# Mutating a minibinder against a Runella LytTR-type domain

An isoleucine near the target's C-terminus stood out at this site, surrounded by side chains from the first two helices of a 92-residue minibinder. The target was an HTH LytTR-type domain-containing protein from Runella. Structures and outcomes alike were computed from predicted interfaces rather than measured.

Target sequence: MNALTYPPSPLLVKTPPQRKASIPKLTLPYMNRFVSIPINQILYIQSDVNYSNIYLKDGRRFLVAKTLKEYNQELKTYPFARIHKSFLVNLDSITSCDFPEYEVHLQNGLCLPIARRKRKVFQQVYHFFQRAHRIAS

Starting binder: MAKYFSREEKRRFVRLFVKMMRGEDEPSEEEYREFRELRRKFGFNRAILMSLAFNFFNRLETTEDKSDEALERYMEELLDAILERQRREAQQ

Co-folded model of the target and the binder:
């Protein structure tokens, strides 16, 4: 009963390329344990009194007993910006800025306000980068 | 692979960056080319450049010493921290 209904040889066109990737992670104290999340998965962080809500691109949320000021310092070498007293945003996650309304638009469709006192700085940065093909290419 | 850069390269990048952010003098085409070369060497994407710009303008707004020397020193420290973080991640 060696049935010849199916040949045993799989069609192996090519092997996947091997990847040697190191993804930087942020370790969060969460409940009675620690959770590591990839920093590139962070969409934004919102303050909640003495806590912070860390929102991921996949929809997960972590409430952590650490302030937004503390996260701003921890993430200072990553491309995040404090756009509002309540919001620290991953700059990689911004799809557009609405300057008449002073909002950033994130990749998940969320719109977050730019604090009044941050509007000048935000305009200076985005005005420069609208002309920045000379520096970014 | 570990990537190390000379102090001269880092200082040159910062001086060009501060000149561009200040906008008082237009960089030459050679200065723009030099900046892009250093940016590519450092592996800085658009988001990192934007974060540098945010840090520059925030510092300019909040600091008493607005001299190029003080701002360049601040930006060099940030640059060093970013490059050190990139190097350690490349070794893991």
């Amino acid at each position: 009963m060696n049935a010849l209904t199916y040949p045993p040889s799989p069609l192996l066109v090519k092997t996947p390329p091997q990847r040697k990737a190191s993804i930087p992670k942020l370790t969060l104290p969460y409940m009675n344990r620690f959770v590591s999340i990839p920093i590139n998965q962070i969409l934004y962080i919102q303050s909640d009194v003495n806590y912070s809500n860390i929102y991921l691109k996949d929809g997960r949320r972590f409430l952590v007993a650490k302030t937004l000021k503390e996260y701003n310092q921890e993430l200072k070498t990553y491309p995040f910006a404090r756009i509002h007293k309540s919001f620290l945003v991953n700059l990689d996650s911004i799809t557009s800025c609405d300057f008449p309304e002073y909002e950033v638009h994130l990749q998940n469709g969320l719109c977050l306000p730019i604090a009044r006192r941050k509007r000048k700085v935000f305009q200076q940065v985005y005005h420069f980068f609208q002309r920045a093909h000379r520096i970014a290419s | 692979m570990a990537k190390y850069f000379s102090r001269e390269e880092k200082r040159r990048f910062v001086r060009l960056f501060v000149k561009m952010m200040r906008g008082e003098d237009e960089p030459s085409e050679e200065e723009y080319r030099e900046f892009r070369e250093l940016r590519r060497k450092f592996g800085f994407n658009r988001a990192i450049l934007m974060s540098l710009a945010f840090n520059f303008f925030n510092r300019l707004e909040t600091t008493e010493d607005k001299s190029d020397e003080a701002l360049e020193r601040y930006m060099e420290e940030l640059l060093d921290a970013i490059l050190e973080r990139q190097r350690r991640e490349a070794q893991q």

That isoleucine, Ile135, lay in the target's tail. Binder helix 3 covered a hydrophobic face including target Val125 and Phe129, and helix 4 met the target loop around Thr77. All mutations were in the binder.

## 1. p.Ala47Gln and p.Glu61Pro

Predicted affinity fell relative to the starting design. In helix 3, Gln47 extended alanine's contact with target Pro79 to Leu91 and Asp92, but Pro61 lost target Val121. Proline, lacking a backbone NH, may also have disturbed the helix.

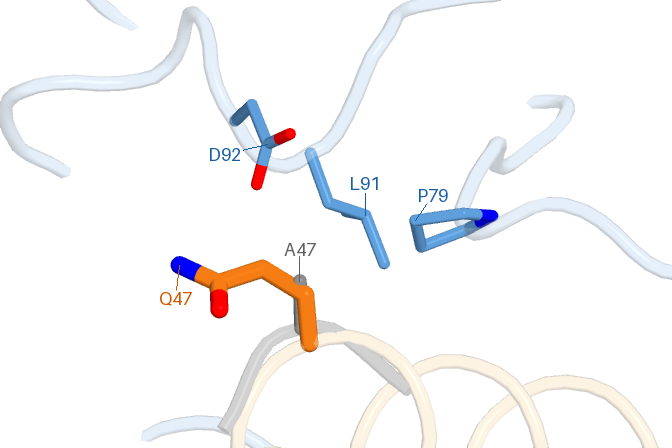
p.Ala47Gln beside target Pro79, Leu91 and Asp92, with the old side chain gray, the new one orange and target residues blue. Here and below, any dashes link polar atoms that lie close in one sampled model; the text goes by what most predictions agree on, which may be fewer bonds.

## 2. p.Met50Val and p.Gln92Pro

In this variant, modelled binding was far weaker than in the running best. The shorter Val50 kept target Phe129 but exchanged Val125 for Leu91, perhaps filling the hydrophobic face poorly. The binder's terminal residue 92 only grazed the target in either form.

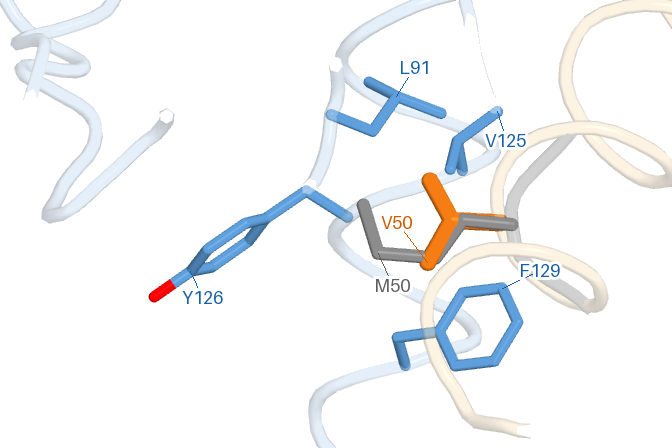
p.Met50Val with target Leu91, Val125, Tyr126 and Phe129.

## 3. p.Met20Phe and p.Ile82Ser

Introducing these mutations sharply decreased predicted affinity. Phe20 in helix 1 retained methionine's partners, target Phe128 and Ile135, while the small, polar Ser82 in helix 4 nearly lost target Thr77. These modest changes did not explain so large a drop.

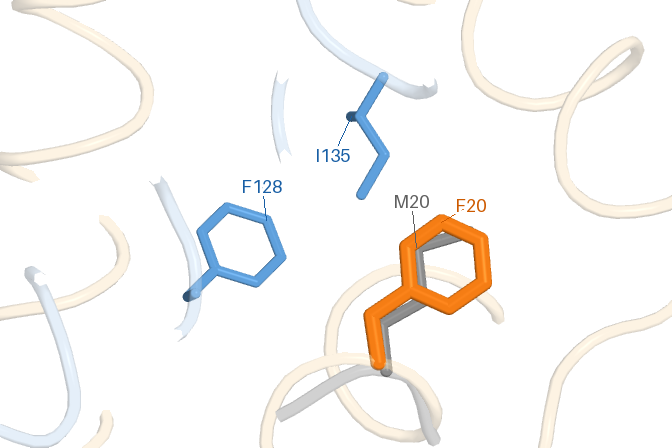
p.Met20Phe with target Phe128 and Ile135.

## 4. p.Arg36Gln and p.Phe57Lys

This pair was roughly neutral for predicted binding. Gln36 in helix 2 left target Arg134 and Ile135 for Ala132, and Lys57 kept target Val121 but lost Gln124 and Val125. The pose shifted, and new contacts, including a salt bridge from binder Glu26 to target Arg131, may have compensated.

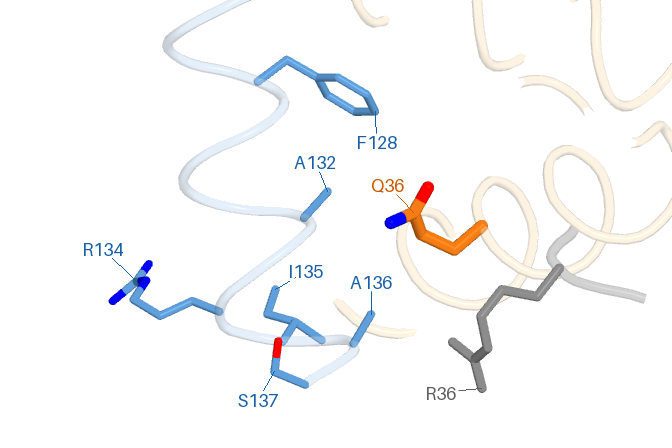
p.Arg36Gln with target Ala132, Arg134 and Ile135.

## 5. p.Phe35Gln and p.Ile82Leu

These mutations produced weaker predicted binding. Phe35 in helix 2 had packed against target Ile135, which the polar glutamine scarcely reached. Leu82 likewise loosened from target Thr77, so reduced packing at either site could have been responsible.

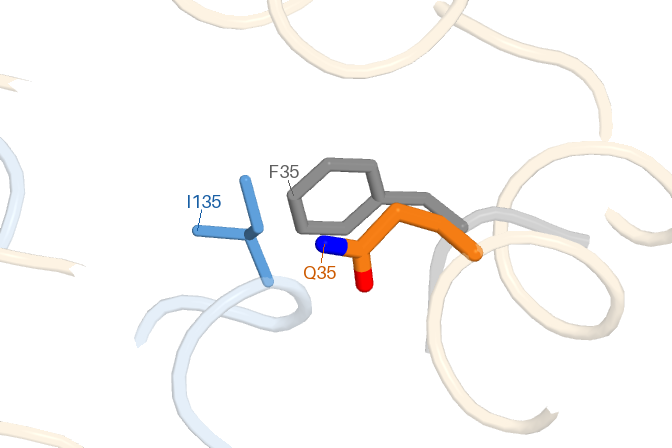
p.Phe35Gln with target Ile135.

## 6. p.Ser51Lys and p.Phe54Arg

The mutations severely compromised predicted affinity, and the binder could not be placed with confidence. Ser51 had rested on target Pro79, and Phe54 among target Ala81, Leu91, Val121, Phe122 and Val125. Long, charged side chains were probably hard to accommodate on this nonpolar surface.

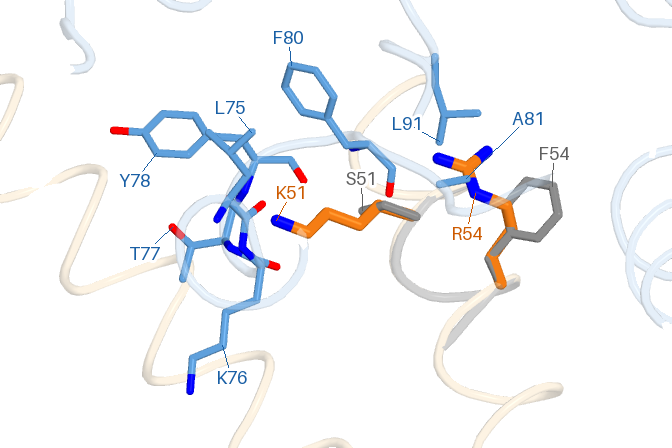
p.Phe54Arg and p.Ser51Lys, laid onto the earlier design's pose, near target Lys76, Tyr78, Ala81 and Leu91.

## 7. p.Arg39Phe and p.Phe54His

Predicted affinity stayed about level. Phe39 gave up arginine's hydrogen bonds to the target backbone from Ile135 to Ser137, and the smaller His54 kept only target Ala81 and Phe122. New helix 3 packing, including binder Met50 on target Leu91, may have offset these losses.

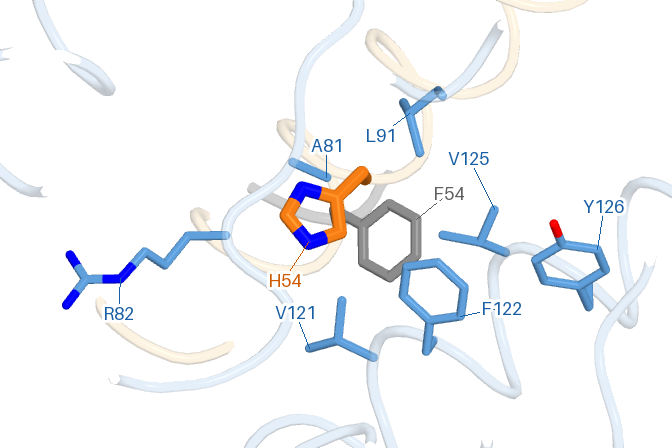
p.Phe54His with target Ala81, Leu91, Val121, Phe122 and Val125.

## 8. p.Glu29Arg and p.Glu89Pro

Here modelled binding was weaker than in the running best. Pro89 in helix 4 lost glutamate's packing on target Pro24 and its hydrogen bond to Tyr78. Arg29 placed a positive charge where glutamate had brushed target Arg134, possibly causing repulsion, and made no lasting contact.

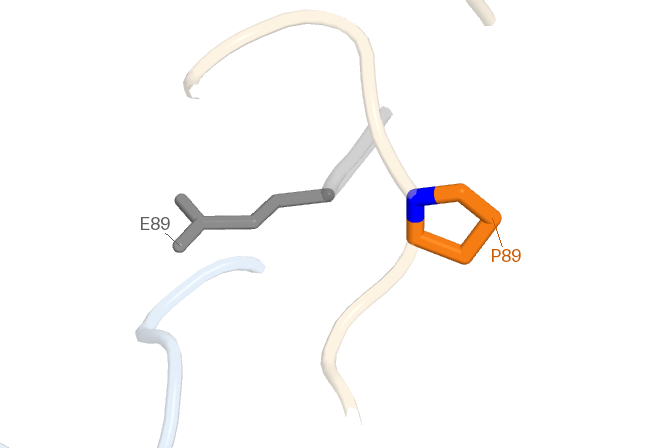
p.Glu89Pro, with the old binder laid onto the new pose and no target residue near enough to draw.

## 9. p.Met21Ile and p.Glu61Asn

Introducing these mutations increased predicted affinity, and both were carried forward. Ile21 preserved packing on target Phe128. Whereas Glu61 had rested against target Val121, the neutral amide of Asn61 hydrogen-bonded to target Gln124. That bond, and a new salt bridge from binder Glu29 to target Arg134, plausibly contributed.

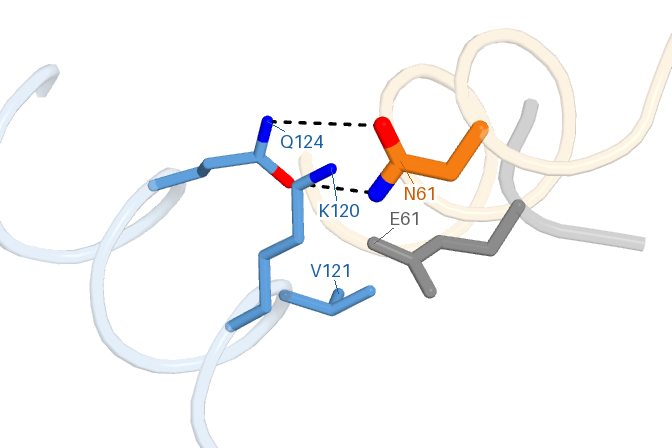
p.Glu61Asn with target Lys120, Val121 and Gln124.

## 10. p.Arg36Lys and p.Ala47Leu

This design proved about neutral for predicted binding and was not retained. Arg36 had sat near the similarly charged target Arg134, which Lys36, also positive, only grazed. Leu47 touched the same target residues that alanine now reached, Pro79, Leu91 and Asp92, so its bulk apparently added little.

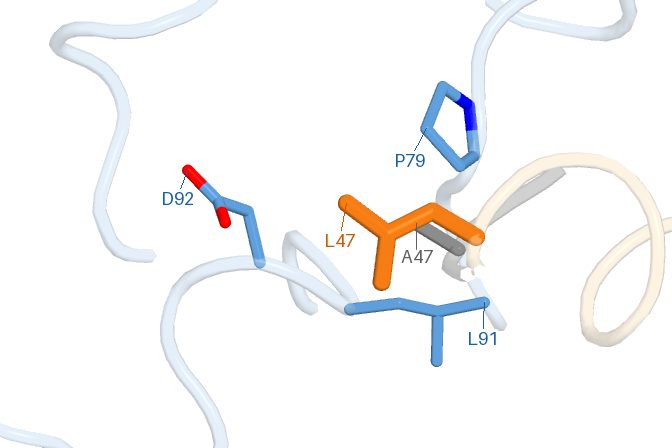
p.Ala47Leu with target Pro79, Leu91 and Asp92.

## 11. p.Leu49His and p.Phe54Val

The result was essentially unaltered predicted binding, and the running best stood. His49, like leucine, packed on target Phe129. Val54 kept target Phe122 and Val125 but lost Leu91 and Val121. Binder Met50 regained target Val125, perhaps making up for the smaller side chain.

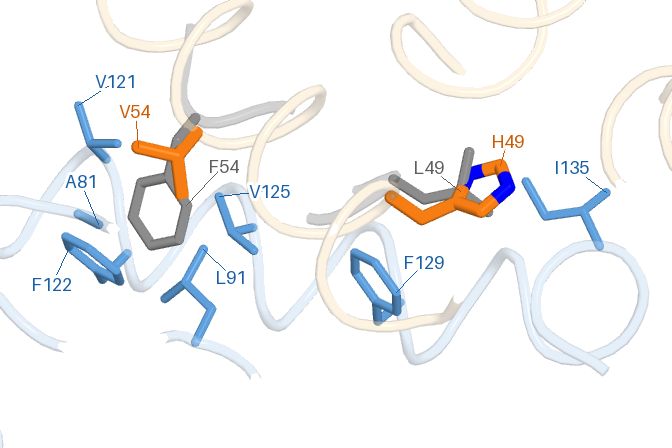
p.Phe54Val and p.Leu49His with target Leu91, Val121, Phe122, Val125 and Phe129.

## 12. p.Met50Phe and p.Asn61Leu

These mutations compromised predicted affinity. Phe50 added target Phe122 and Val125 to methionine's contacts, but leucine could not maintain the Asn61 hydrogen bond to target Gln124. Binder Arg39 also lost its bonds to the target's tail. Broader packing apparently did not repay these polar losses.

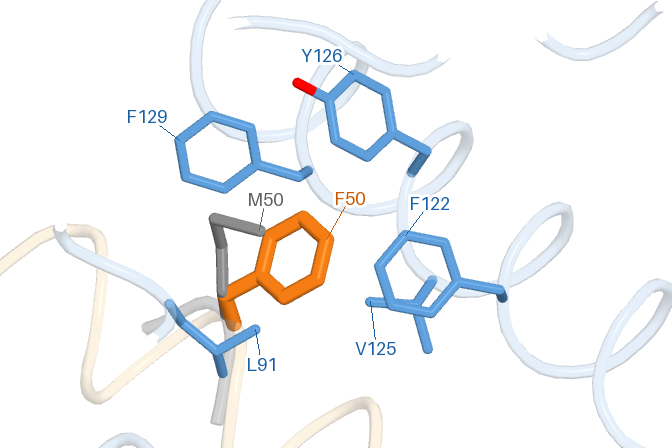
p.Met50Phe with target Leu91, Phe122, Val125 and Phe129.

## 13. p.Phe35Trp and p.Leu78Phe

Predicted affinity rose, making this the running best. Trp35 preserved packing on target Ile135 and added a hydrogen bond to its backbone, which an indole NH can donate and phenylalanine cannot. Phe78 in helix 4 merely brushed target Lys76, where leucine had made no lasting contact. Trp35 seemed the likelier contributor but was not tested alone.

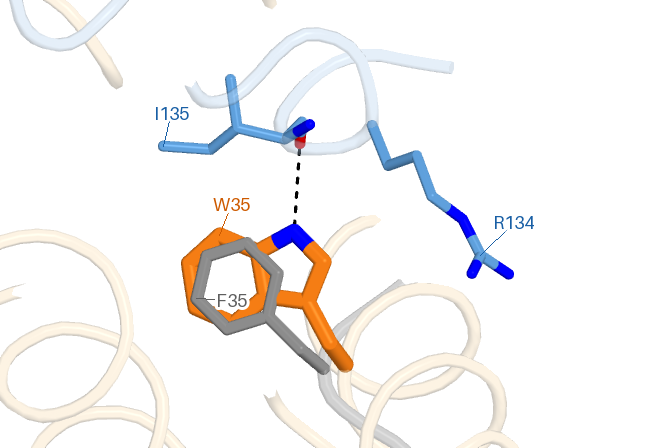
p.Phe35Trp with target Arg134 and Ile135.

## 14. p.Ile82His and p.Arg85Thr

In this variant, modelled binding was weaker than in the running best. His82 packed on target Thr77 and bonded to its backbone, as Arg85 had done. Thr85 still hydrogen-bonded to that threonine and packed on it and target Tyr78. The contacts did not account for the decline.

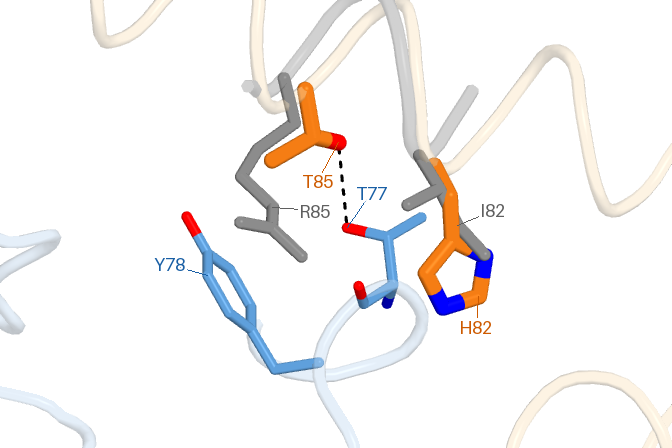
p.Arg85Thr and p.Ile82His with target Thr77 and Tyr78.

## 15. p.Met20Leu and p.Leu49Val

Introducing this pair decreased predicted affinity. Leu20 kept the backbone hydrogen bond to target Arg131 but traded Phe128 for Ile135. The shorter Val49 held target Phe129 while losing Ile135 and Ala136, which may have loosened the tail.

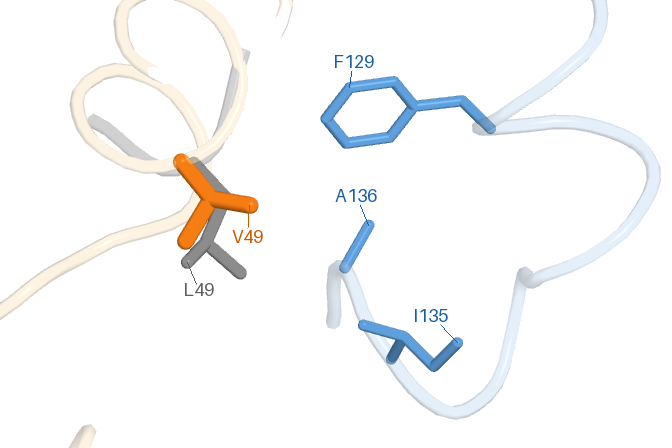
p.Leu49Val with target Phe129, Ile135 and Ala136.

## 16. p.Arg36Met and p.Ser51Thr

This design was unfavorable for predicted binding. Met36 removed the like charge beside target Arg134, but the branched Thr51 only grazed target Pro79, where serine had packed. Binder Trp35 also lost its hydrogen bond to target Ile135, possibly outweighing any electrostatic relief.

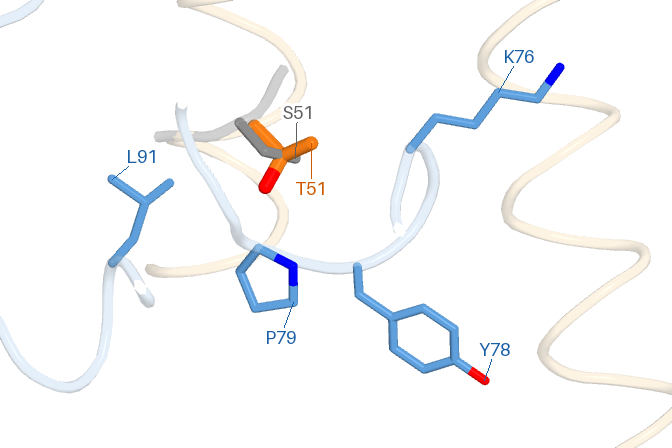
p.Ser51Thr with target Lys76, Tyr78, Pro79 and Leu91.

## The final design

Design 13 was best overall, carrying p.Met21Ile, p.Phe35Trp, p.Glu61Asn and p.Leu78Phe. Its interface was modelled with confidence, and its predicted binding exceeded the starting design's.

Final binder: MAKYFSREEKRRFVRLFVKMIRGEDEPSEEEYREWRELRRKFGFNRAILMSLAFNFFNRLNTTEDKSDEALERYMEEFLDAILERQRREAQQ

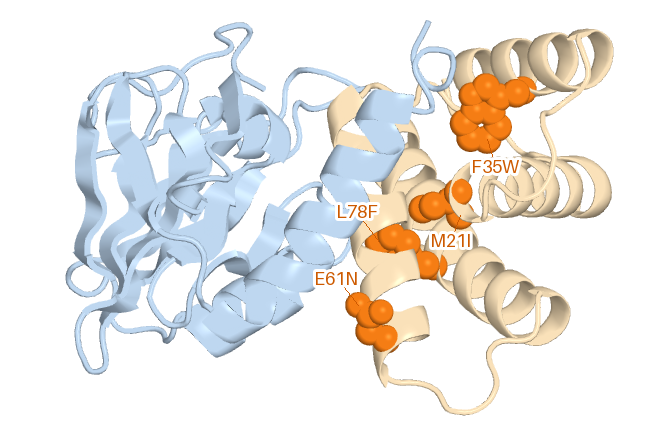
The final complex, with the target pale blue, the binder pale orange and side chains differing from the start as orange spheres.

## What the target wanted

Because mutations came in pairs, single-position preferences remained inferences. The predictions favored nonpolar packing from binder Leu49, Met50, Phe54 and Phe57 across target Leu91, Val125, Phe128 and Phe129, with Met20 and Ile21 also covering target Phe128. Position 54 tolerated histidine or valine, whereas designs replacing Met20, Met50, Ser51 or Ile82 all fared worse.

Around this core, the predictions favored polar partners: tryptophan at 35 to cover and hydrogen-bond target Ile135, asparagine at 61 for target Gln124, and glutamates at 29 and 89 for target Arg134 and Tyr78. Binder Arg39 bonded to the tail's backbone, although one design lost it without a net penalty. The predictions argued against helical prolines, long positive side chains at 51 and 54 together, and reduced packing around target Ile135.